# Editing a minibinder against a bacterial cupin

The target is a cupin from Pseudomonadota.

Target sequence: MEIVKRCQFVGEKAWQSKLIVNMNGITTKLNWMDKSYVGHVNDGQEVFAVMDGSVEMFYKREGKVCSGVLNARDIFYASEGAEYLVHPLGVARVLVIEHERGV

Starting binder sequence: SERALENLKQAYLDSFDAIGIAVIILGKDPKIEKKVKKITEKYKNKLKKVFEKLKKGKITVKEFEKAIKKLRDQIKKELAKLQ

Computed backbone of the complex, before any changes:
């Protein structure tokens, strides 16, 4: 049993993560970020839950680049094959749930 | 804070860069890359002018935030025309 306080995790570099759990190949990680990240879902799905701060999520819809701001308690779902860019509005902490991959 | 104001300015400049970068990287259309960069620089320069007004006390923080929101809407609309 463990309580993870979001404000107690500070990364030494952008997108540094803390592994919370690996449930049969599905990882839950808390990420700290102060810089953009470009992501791509190869197989499976990804869920982002903003725990602290805000991010602007950029993604493609009907051939055009769109965006939305996610505040704390907002969730973003990325389907298989999705591409996105996450830009933190200052410092943000984001819970990421995804399939574990080899490096 | 003059240091805090400069950090705020840089954070907004980085945010405008992120819009342009997202259009280039996710859009994957090399024909528009140069125009996207030019438009992004144009709006960063507009942001710098609004920030100077804030720094000189000619506008309030609330007026500054409203002006920046308008600039963000305008850059997104202008970039959408290229896509």
């Amino acid at each position: 049993m463990e309580i993870v306080k979001r404000c107690q995790f500070v990364g030494e570099k952008a997108w540094q993560s803390k592994l919370i759990v690996n449930m049969n190949g599905i990882t839950t990680k808390l990420n700290w970020m102060d810089k953009s990240y470009v992501g791509h879902v190869n197989d499976g799905q990804e869920v982002f839950a903003v725990m602290d701060g805000s991010v602007e999520m950029f993604y493609k819809r009907e051939g055009k680049v769109c965006s939305g701001v996610l505040n704390a308690r907002d969730i973003f779902y990325a389907s298989e094959g999705a591409e996105y860019l996450v830009h933190p509005l200052g410092v943000a902490r984001v819970l990421v749930i995804e399939h574990e991959r080899g490096v | 804070s003059e240091r805090a104001l400069e950090n705020l300015k840089q954070a907004y400049l980085d945010s405008f860069d992120a819009i342009g970068i997202a259009v280039i990287i996710l859009g994957k259309d090399p024909k528009i890359e140069k125009k996207v960069k030019k438009i992004t620089e144009k709006y960063k320069n507009k942001l710098k002018k609004v920030f100077e007004k804030l720094k000189k006390g000619k506008i309030t923080v609330k007026e500054f935030e409203k002006a920046i929101k308008k600039l963000r809407d305008q850059i997104k609309k202008e970039l959408a025309k290229l896509q």

All structures and effects on binding described here are a model's predictions, not experimental measurements.

## Helix 3 and the target's Glu56

Arg72Lys and Lys76His in the binder, compared with the starting design, produced much looser predicted binding. Both original residues, on helix 3, formed salt bridges with the target's Glu56, and Lys76 also hydrogen-bonded to the target's Ser67. Lys72 kept its bridge and the binder's Ser15 gained a hydrogen bond to Glu56, but His76 only grazed the surface. Histidine is shorter than lysine and mostly uncharged, which may explain the loss. The starting design remained the incumbent, the best so far.

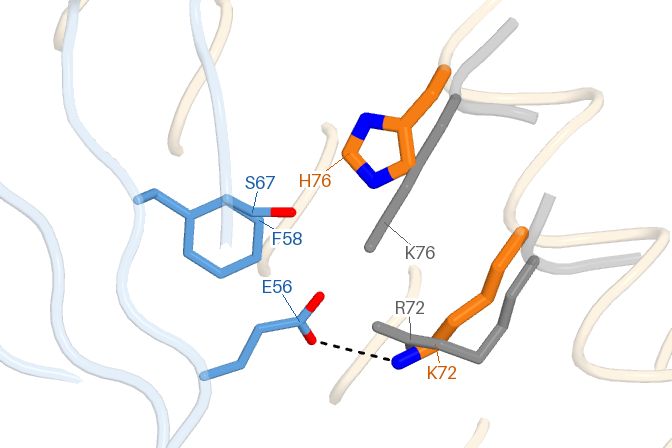
Lys76His and Arg72Lys near target Glu56, Phe58 and Ser67, with old side chains in gray, new ones in orange and target residues in blue. Each close-up shows one of several predicted models, with close polar atoms joined by dashes; some don't hold up in repeat predictions, and the text doesn't count them.

For Ala18Gln with Lys76Leu, the computed result was far weaker binding. The model could not place this variant reliably, so its contacts are unknown. Leucine cannot form Lys76's salt bridge, and glutamine may have been too long for the spot where Ala18, on helix 1, rested against the target's His87.

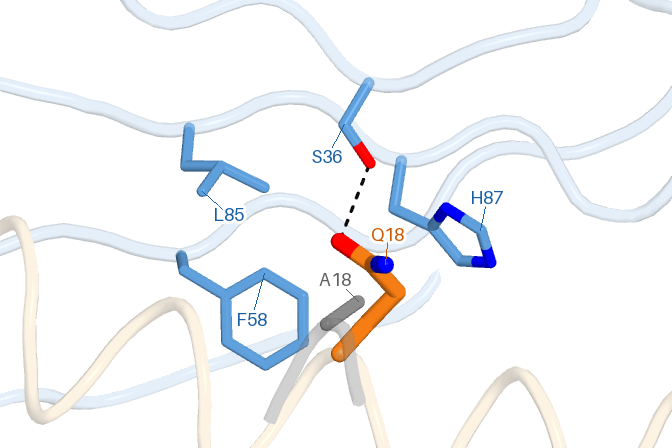
Ala18Gln beside target Ser36, Phe58, Leu85 and His87.

## Helix 1 and the patch around the target's Phe58

Once Ile19Arg, Leu26Met and Gly27Ala were made, the predicted interaction was severely undermined, and no dependable arrangement emerged. Ile19 had lain against the target's Phe58, while Leu26 spanned target Phe58, Tyr59, Val65, Glu83 and Tyr84; Gly27 had been peripheral. Putting a charge on this largely hydrophobic patch is a plausible cause, though the other edits may have contributed.

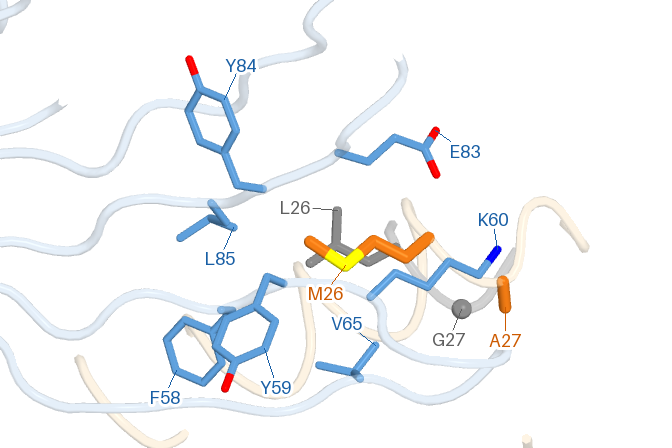
Leu26Met and Gly27Ala among target Phe58, Tyr59, Lys60, Val65 and Tyr84.

The Val23Ile, Leu26Ile and Arg72Pro variant was predicted to bind the target better and became the incumbent. Ile23 stayed on the target's Val65. Ile26 gave up target Tyr59 and a backbone hydrogen bond to Lys60, but lay against Lys60 and Leu85, and the binder's Ile21 also reached Leu85. Pro72 lost the salt bridge to target Glu56, and Lys76 lost its bond to Ser67. Better hydrophobic contact may have outweighed these polar losses, although no single edit can be credited.

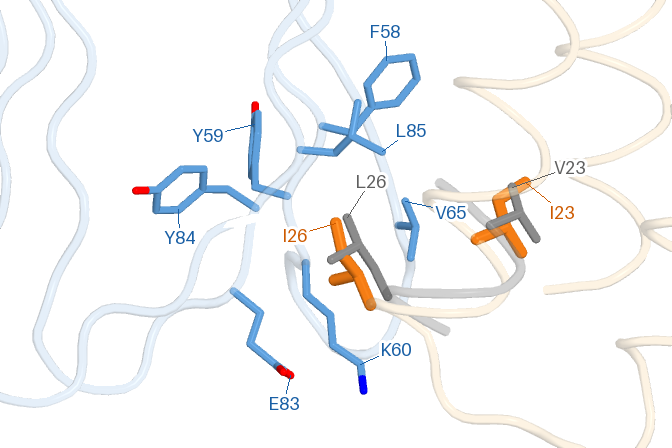
Leu26Ile and Val23Ile near target Phe58, Lys60, Val65 and Leu85.

Ile21Val, Lys76Arg and Gln83Arg, set against the new incumbent, gave much looser predicted binding and no trustworthy complex. Valine may have fallen short of the target's Leu85, and arginine at the binder's C-terminus put a positive charge where Gln83 had touched the target's Lys64 and Val65. Arg76 preserved the charge facing target Glu56, so keeping that charge was evidently not sufficient.

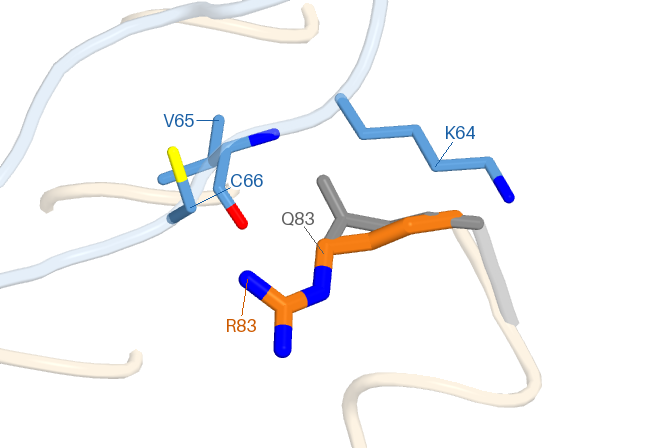
Gln83Arg near target Lys64, Val65 and Cys66, with the variant laid onto the earlier design's pose.

The calculation for Ala18Gly, Ile21Met, Ala22Met and Ile26Lys gave far weaker binding, with the binder's position unresolved. The original residues had covered target His87, Leu85, Phe58 and Val65. Glycine tends to destabilize helices, methionine needs much more room than Ala22 occupied, and lysine brings charge into a nonpolar contact. Any of these could have been responsible.

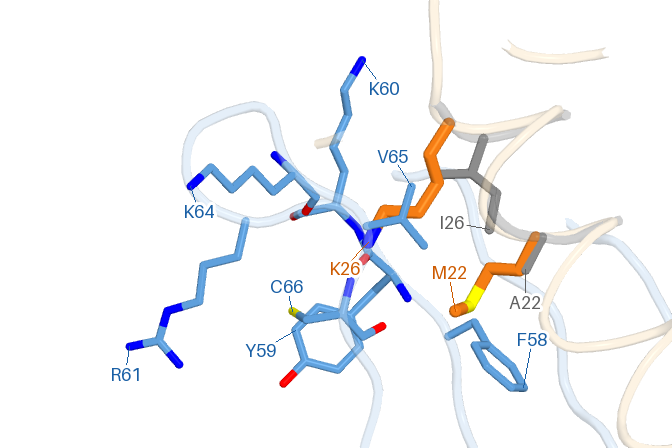
Ile26Lys and Ala22Met near target Phe58, Tyr59, Lys60 and Val65, with the variant superimposed on the earlier design's pose.

## Helix 1 beside the target's His87 and Leu85

With Ser15Tyr, Ile23Val, Lys35Glu and Asp73Asn in place, the modelled interaction was strengthened, and this variant became the incumbent. Ser15 had only brushed the target's His87. Tyr15 lay against both His87 and the target's Glu56 and hydrogen-bonded to the latter, a good use of a long aromatic side chain tipped with a hydroxyl. Val23 still met target Val65, and binder positions 35 and 73 made no lasting contact, so the tyrosine is the likeliest contributor.

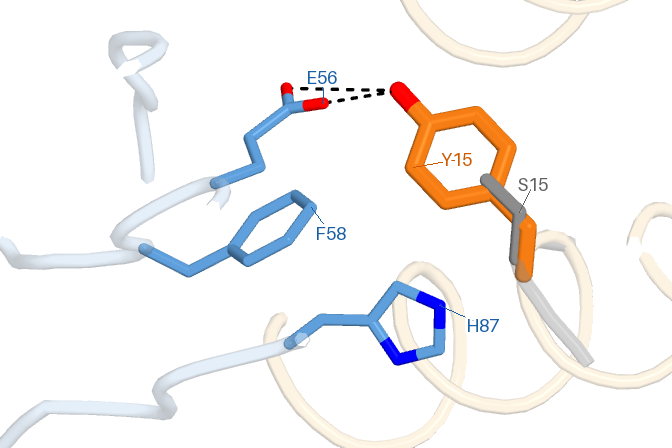
Ser15Tyr with target Glu56, Phe58 and His87.

The Ile21Lys, Ala22Met and Lys76Tyr variant was predicted to bind much worse, and its placement was uncertain. It put a charge where Ile21 had met the target's Leu85, enlarged the small residue facing Phe58 and Leu85, and removed the positive partner of target Glu56. These possible causes could not be separated.

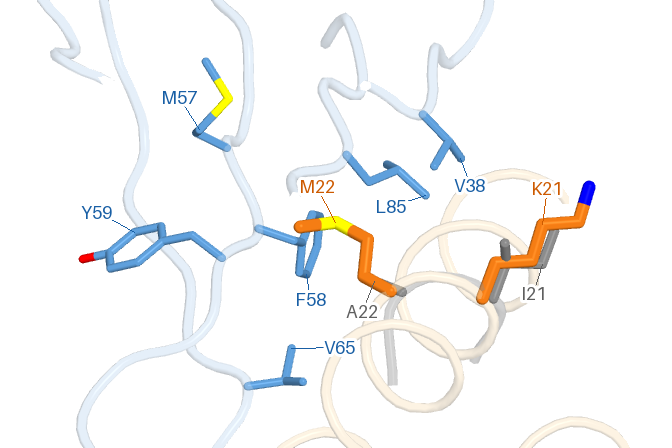
Ala22Met and Ile21Lys near target Val38, Phe58 and Leu85, with the variant laid onto the earlier design's pose.

Tyr15Asn and Ala18Thr, compared with the incumbent, produced far looser binding in the model. Asn15 scarcely reached target Glu56 and His87, and the hydrogen bond disappeared. Thr18 still touched His87, but binder Ile21 and Ala22 lost target Leu85, and Ile26 lost target Glu83. Losses spread along the helix suggest that it shifted, through removal of the ring, the bulkier threonine, or both.

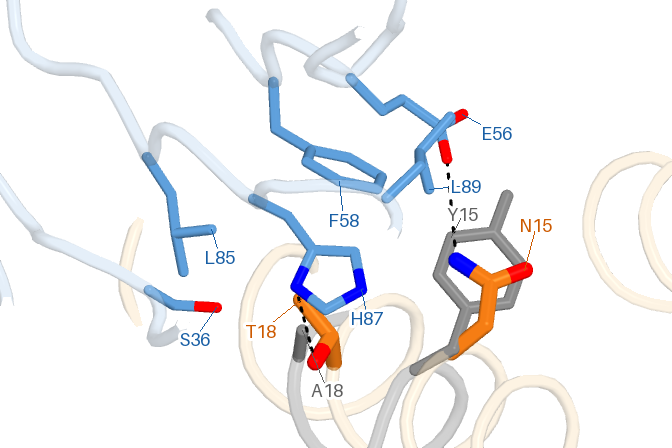
Ala18Thr and Tyr15Asn near target Glu56, Phe58, Leu85 and His87.

For Ile21Leu with Ile26Leu, the computed result was tighter binding, and the pair was carried forward into a new incumbent. Leu21 kept the contact with target Leu85. The restored Leu26 held target Phe58, Tyr59, Val65, Glu83 and Tyr84 while releasing Lys60 and Leu85, and binder Ile25 settled against the target's Val38. Leucine suits a helix better than isoleucine, which branches close to the backbone, and that may have helped; the contacts alone do not clearly explain the gain.

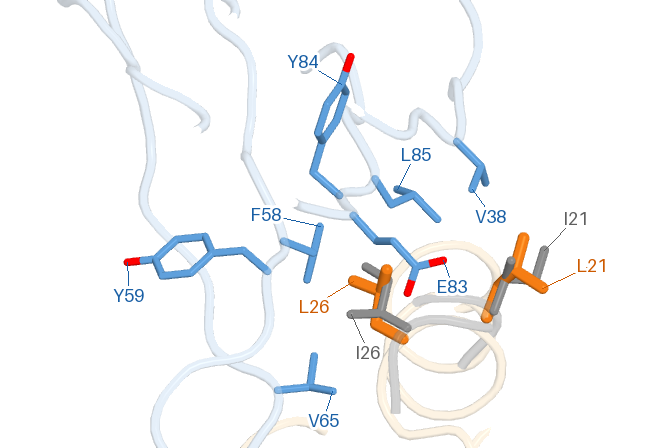
Ile26Leu and Ile21Leu among target Val38, Phe58, Val65, Tyr84 and Leu85.

Once Tyr15Ser, Glu35Lys, Lys69Gln and Ala80Lys were made, the predicted interaction was badly undermined. Ser15 lost the tyrosine's hydrogen bond and close fit with target Glu56 and His87, although Leu26 gained a backbone bond to target Lys60. Binder positions 35 and 69 stayed clear of the target, and Lys80 only skimmed the region around its Lys64. This again pointed to the value of Tyr15, without isolating it.

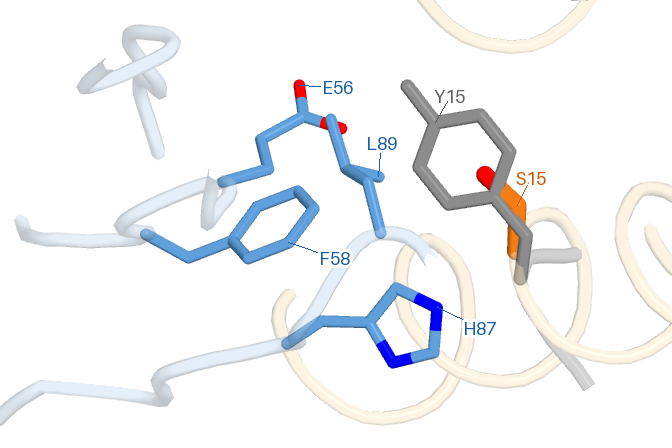
Tyr15Ser beside target Glu56, Phe58, His87 and Leu89.

The Asp14Asn, Tyr15Asp, Leu21Phe and Leu26Phe variant was expected to bind far worse, and the model found no convincing fit. Asp14 had hardly been involved, but Asp15 would bring a negative charge toward the target's Glu56. The phenylalanines may also have been too bulky for the leucines' sites on target Leu85 and around Phe58.

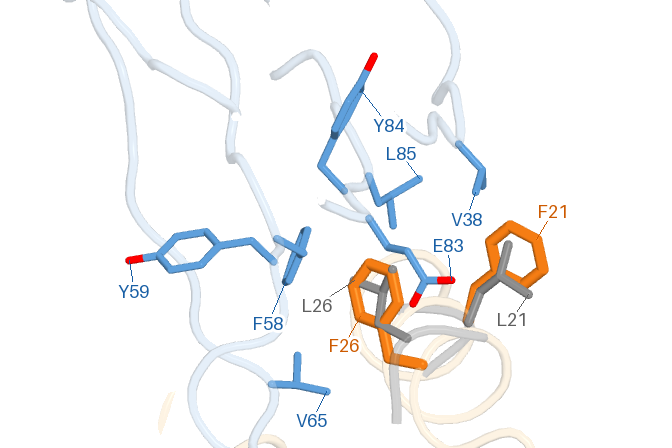
Leu26Phe and Leu21Phe near target Val38, Phe58, Tyr84 and Leu85.

## The rim of the interface and the binder's scaffold

Leu47Ala and Thr60Ser produced predicted binding roughly equivalent to that of the incumbent, which stayed in place. Binder position 47 lies in helix 2 and position 60 in a loop. Neither engaged the target consistently before or after, which fits the lack of effect.

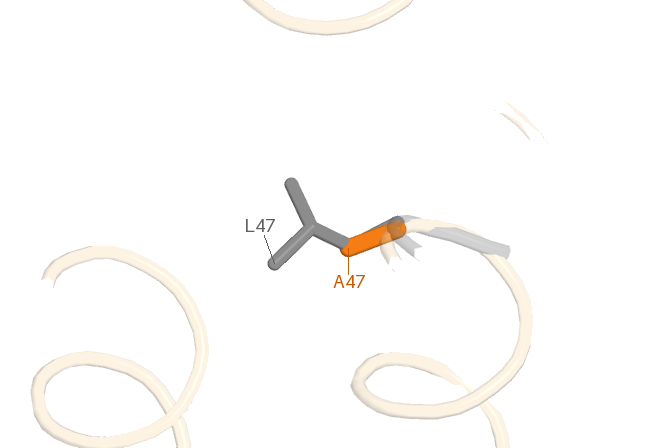
Leu47Ala, with no target residue close enough to draw.

For Gly27Met with Thr60Ser, computed binding was essentially unaltered, and the incumbent stood. Gly27's backbone hydrogen bond to the target's Lys60 gave way to a contact between Met27 and target Val65, while Ser60 stayed out of the interface. Binder Leu26 took over the bond to Lys60 but lost target Tyr84; Ile25 reached target Leu85, and Lys76 regained Ser67. The gains and losses appear to have cancelled.

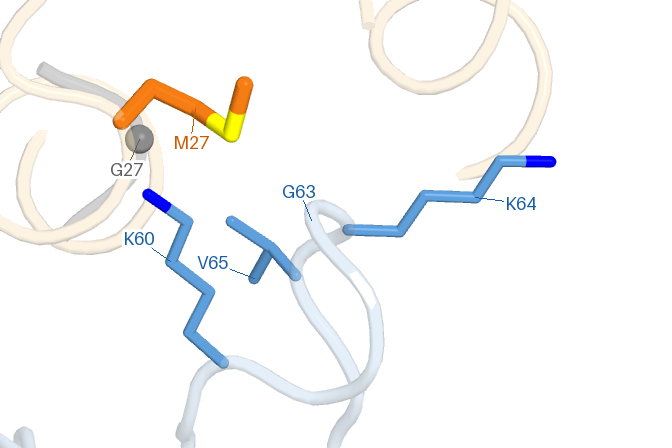
Gly27Met near target Lys60, Gly63, Lys64 and Val65.

With Val23Arg, Leu26Ile, Lys28Glu and Lys76Leu, the modelled interaction was greatly weakened, leaving no reliable structure to inspect. The edits removed the positive ends of the salt bridges from Lys28 to target Glu83 and from Lys76 to target Glu56, and put arginine where Val23 had met target Val65. Ile26 had been accommodated in earlier incumbents, so the charge changes are the likelier causes.

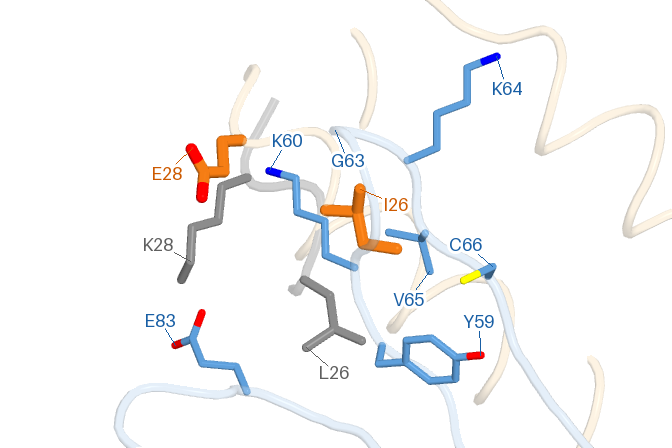
Leu26Ile and Lys28Glu near target Tyr59, Lys60, Val65 and Glu83, with the variant overlaid on the earlier design's pose.

The Asp14Tyr and Gln83Tyr variant was predicted to bind much worse. Yet Tyr14, replacing a residue that hardly met the target, lay against target Lys35 and His87 and hydrogen-bonded to the backbone of Ser36. Tyr83 kept the glutamine's contact and hydrogen bond with target Val65 and added Lys64. The backbone bond to target Lys60 moved from Gly27 to Leu26, and Lys76 regained target Ser67. These contacts do not explain the decline.

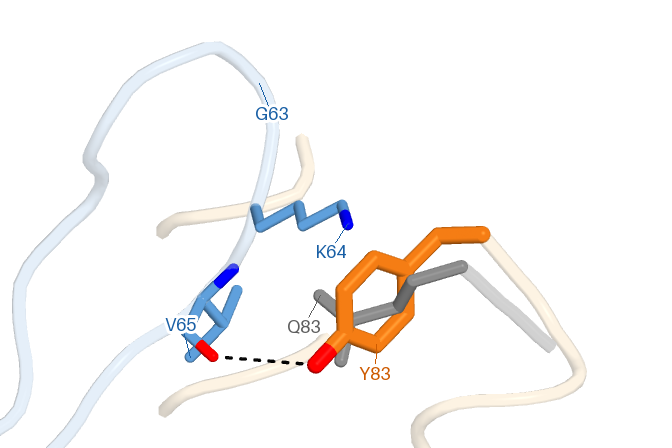
Gln83Tyr beside target Gly63, Lys64 and Val65.

Gly27Met, Leu47Ala and Ala80Ser gave about the same predicted binding as the incumbent and were not kept. Met27 again exchanged the backbone bond to target Lys60 for contact with Val65. As before, Ile25 gained target Leu85, Lys76 gained Ser67 and Leu26 lost Tyr84, while Ala47 and Ser80 made no lasting contact. The end of helix 1 seems to have room for a larger residue without profiting from it.

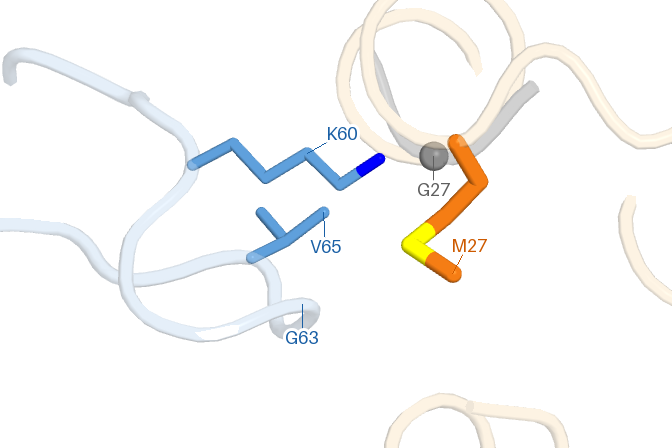
Gly27Met next to target Lys60, Gly63 and Val65.

For Ile19Phe, Val23Ile, Leu26Val and Lys28Pro, the computed result was far weaker binding, with no settled placement. Ile23 had been tolerated against the target's Val65 before. Of the other edits, Phe19 may have crowded target Phe58, Val26 offered less surface than leucine to the surrounding patch, and Pro28 could not form a salt bridge with target Glu83.

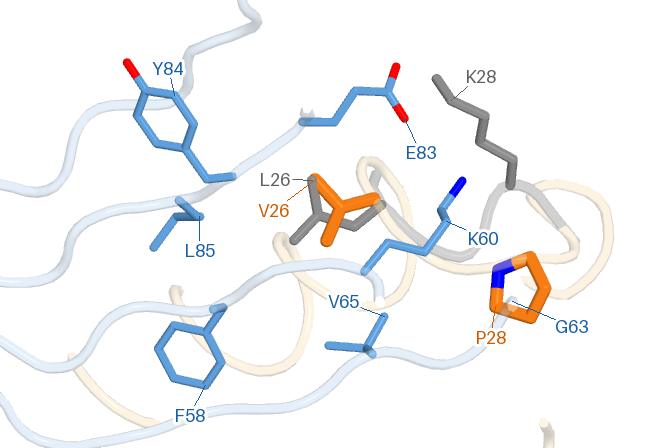
Leu26Val and Lys28Pro near target Phe58, Val65, Glu83 and Tyr84.

Once Lys38Arg, Lys48Ile and Ala80Ser were made, the predicted interaction was preserved at about the incumbent's level, and the edits were not adopted. These binder positions, on helices 2 and 3, had no persistent contact with the target in either form.

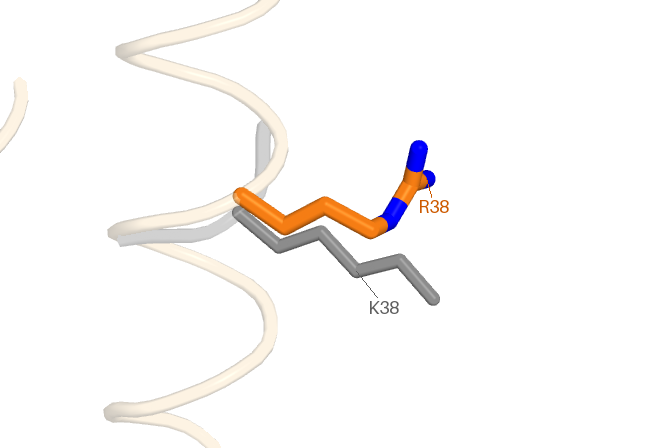
Lys38Arg in the binder, with no target residue near enough to show.

## What this target wants from a binder

The best design overall was the incumbent established by Ile21Leu and Ile26Leu. It was predicted to bind far better than the starting design, with a confidently modelled interface. Positions 23 and 26 had returned to their original residues, leaving Ser15Tyr, Ile21Leu, Lys35Glu, Arg72Pro and Asp73Asn as the net edits.

Final binder sequence: SERALENLKQAYLDYFDAIGLAVIILGKDPKIEKEVKKITEKYKNKLKKVFEKLKKGKITVKEFEKAIKKLPNQIKKELAKLQ

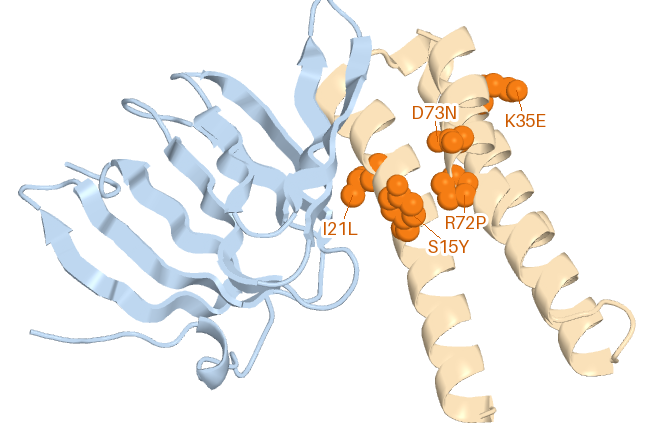
The final complex, with the target in pale blue, the binder in pale orange and side chains that differ from the start as orange spheres.

The predictions favored a helix with a mostly aliphatic face laid across the target's strands. On the binder, that meant Ile19 on target Phe58, Leu21 on Leu85, Val23 on Val65 and Ile25 on Val38, with Leu26 spanning the patch from Phe58 to Tyr84. Small alanines at binder positions 18 and 22 sat against target His87 and against Phe58 and Leu85, respectively. Isoleucine was also workable at 21, 23 and 26.

Around that face, the predictions favored tyrosine at binder position 15, reaching target Glu56 and His87, and lysines at 28 and 76, paired with target Glu83 and Glu56. The binder's Gln83 hydrogen-bonded to the backbone of target Val65. Arg72's salt bridge was dispensable, and position 27 accepted glycine or methionine.

The predictions argued against putting charges or aromatic rings in place of the aliphatic residues, enlarging the alanines, shortening Tyr15, or replacing Lys28, Lys76 or Gln83. Because the edits came in groups, these warnings apply most firmly to the combinations tried. Edits confined to positions away from the target made little difference, and added contacts at the rim did not guarantee tighter predicted binding.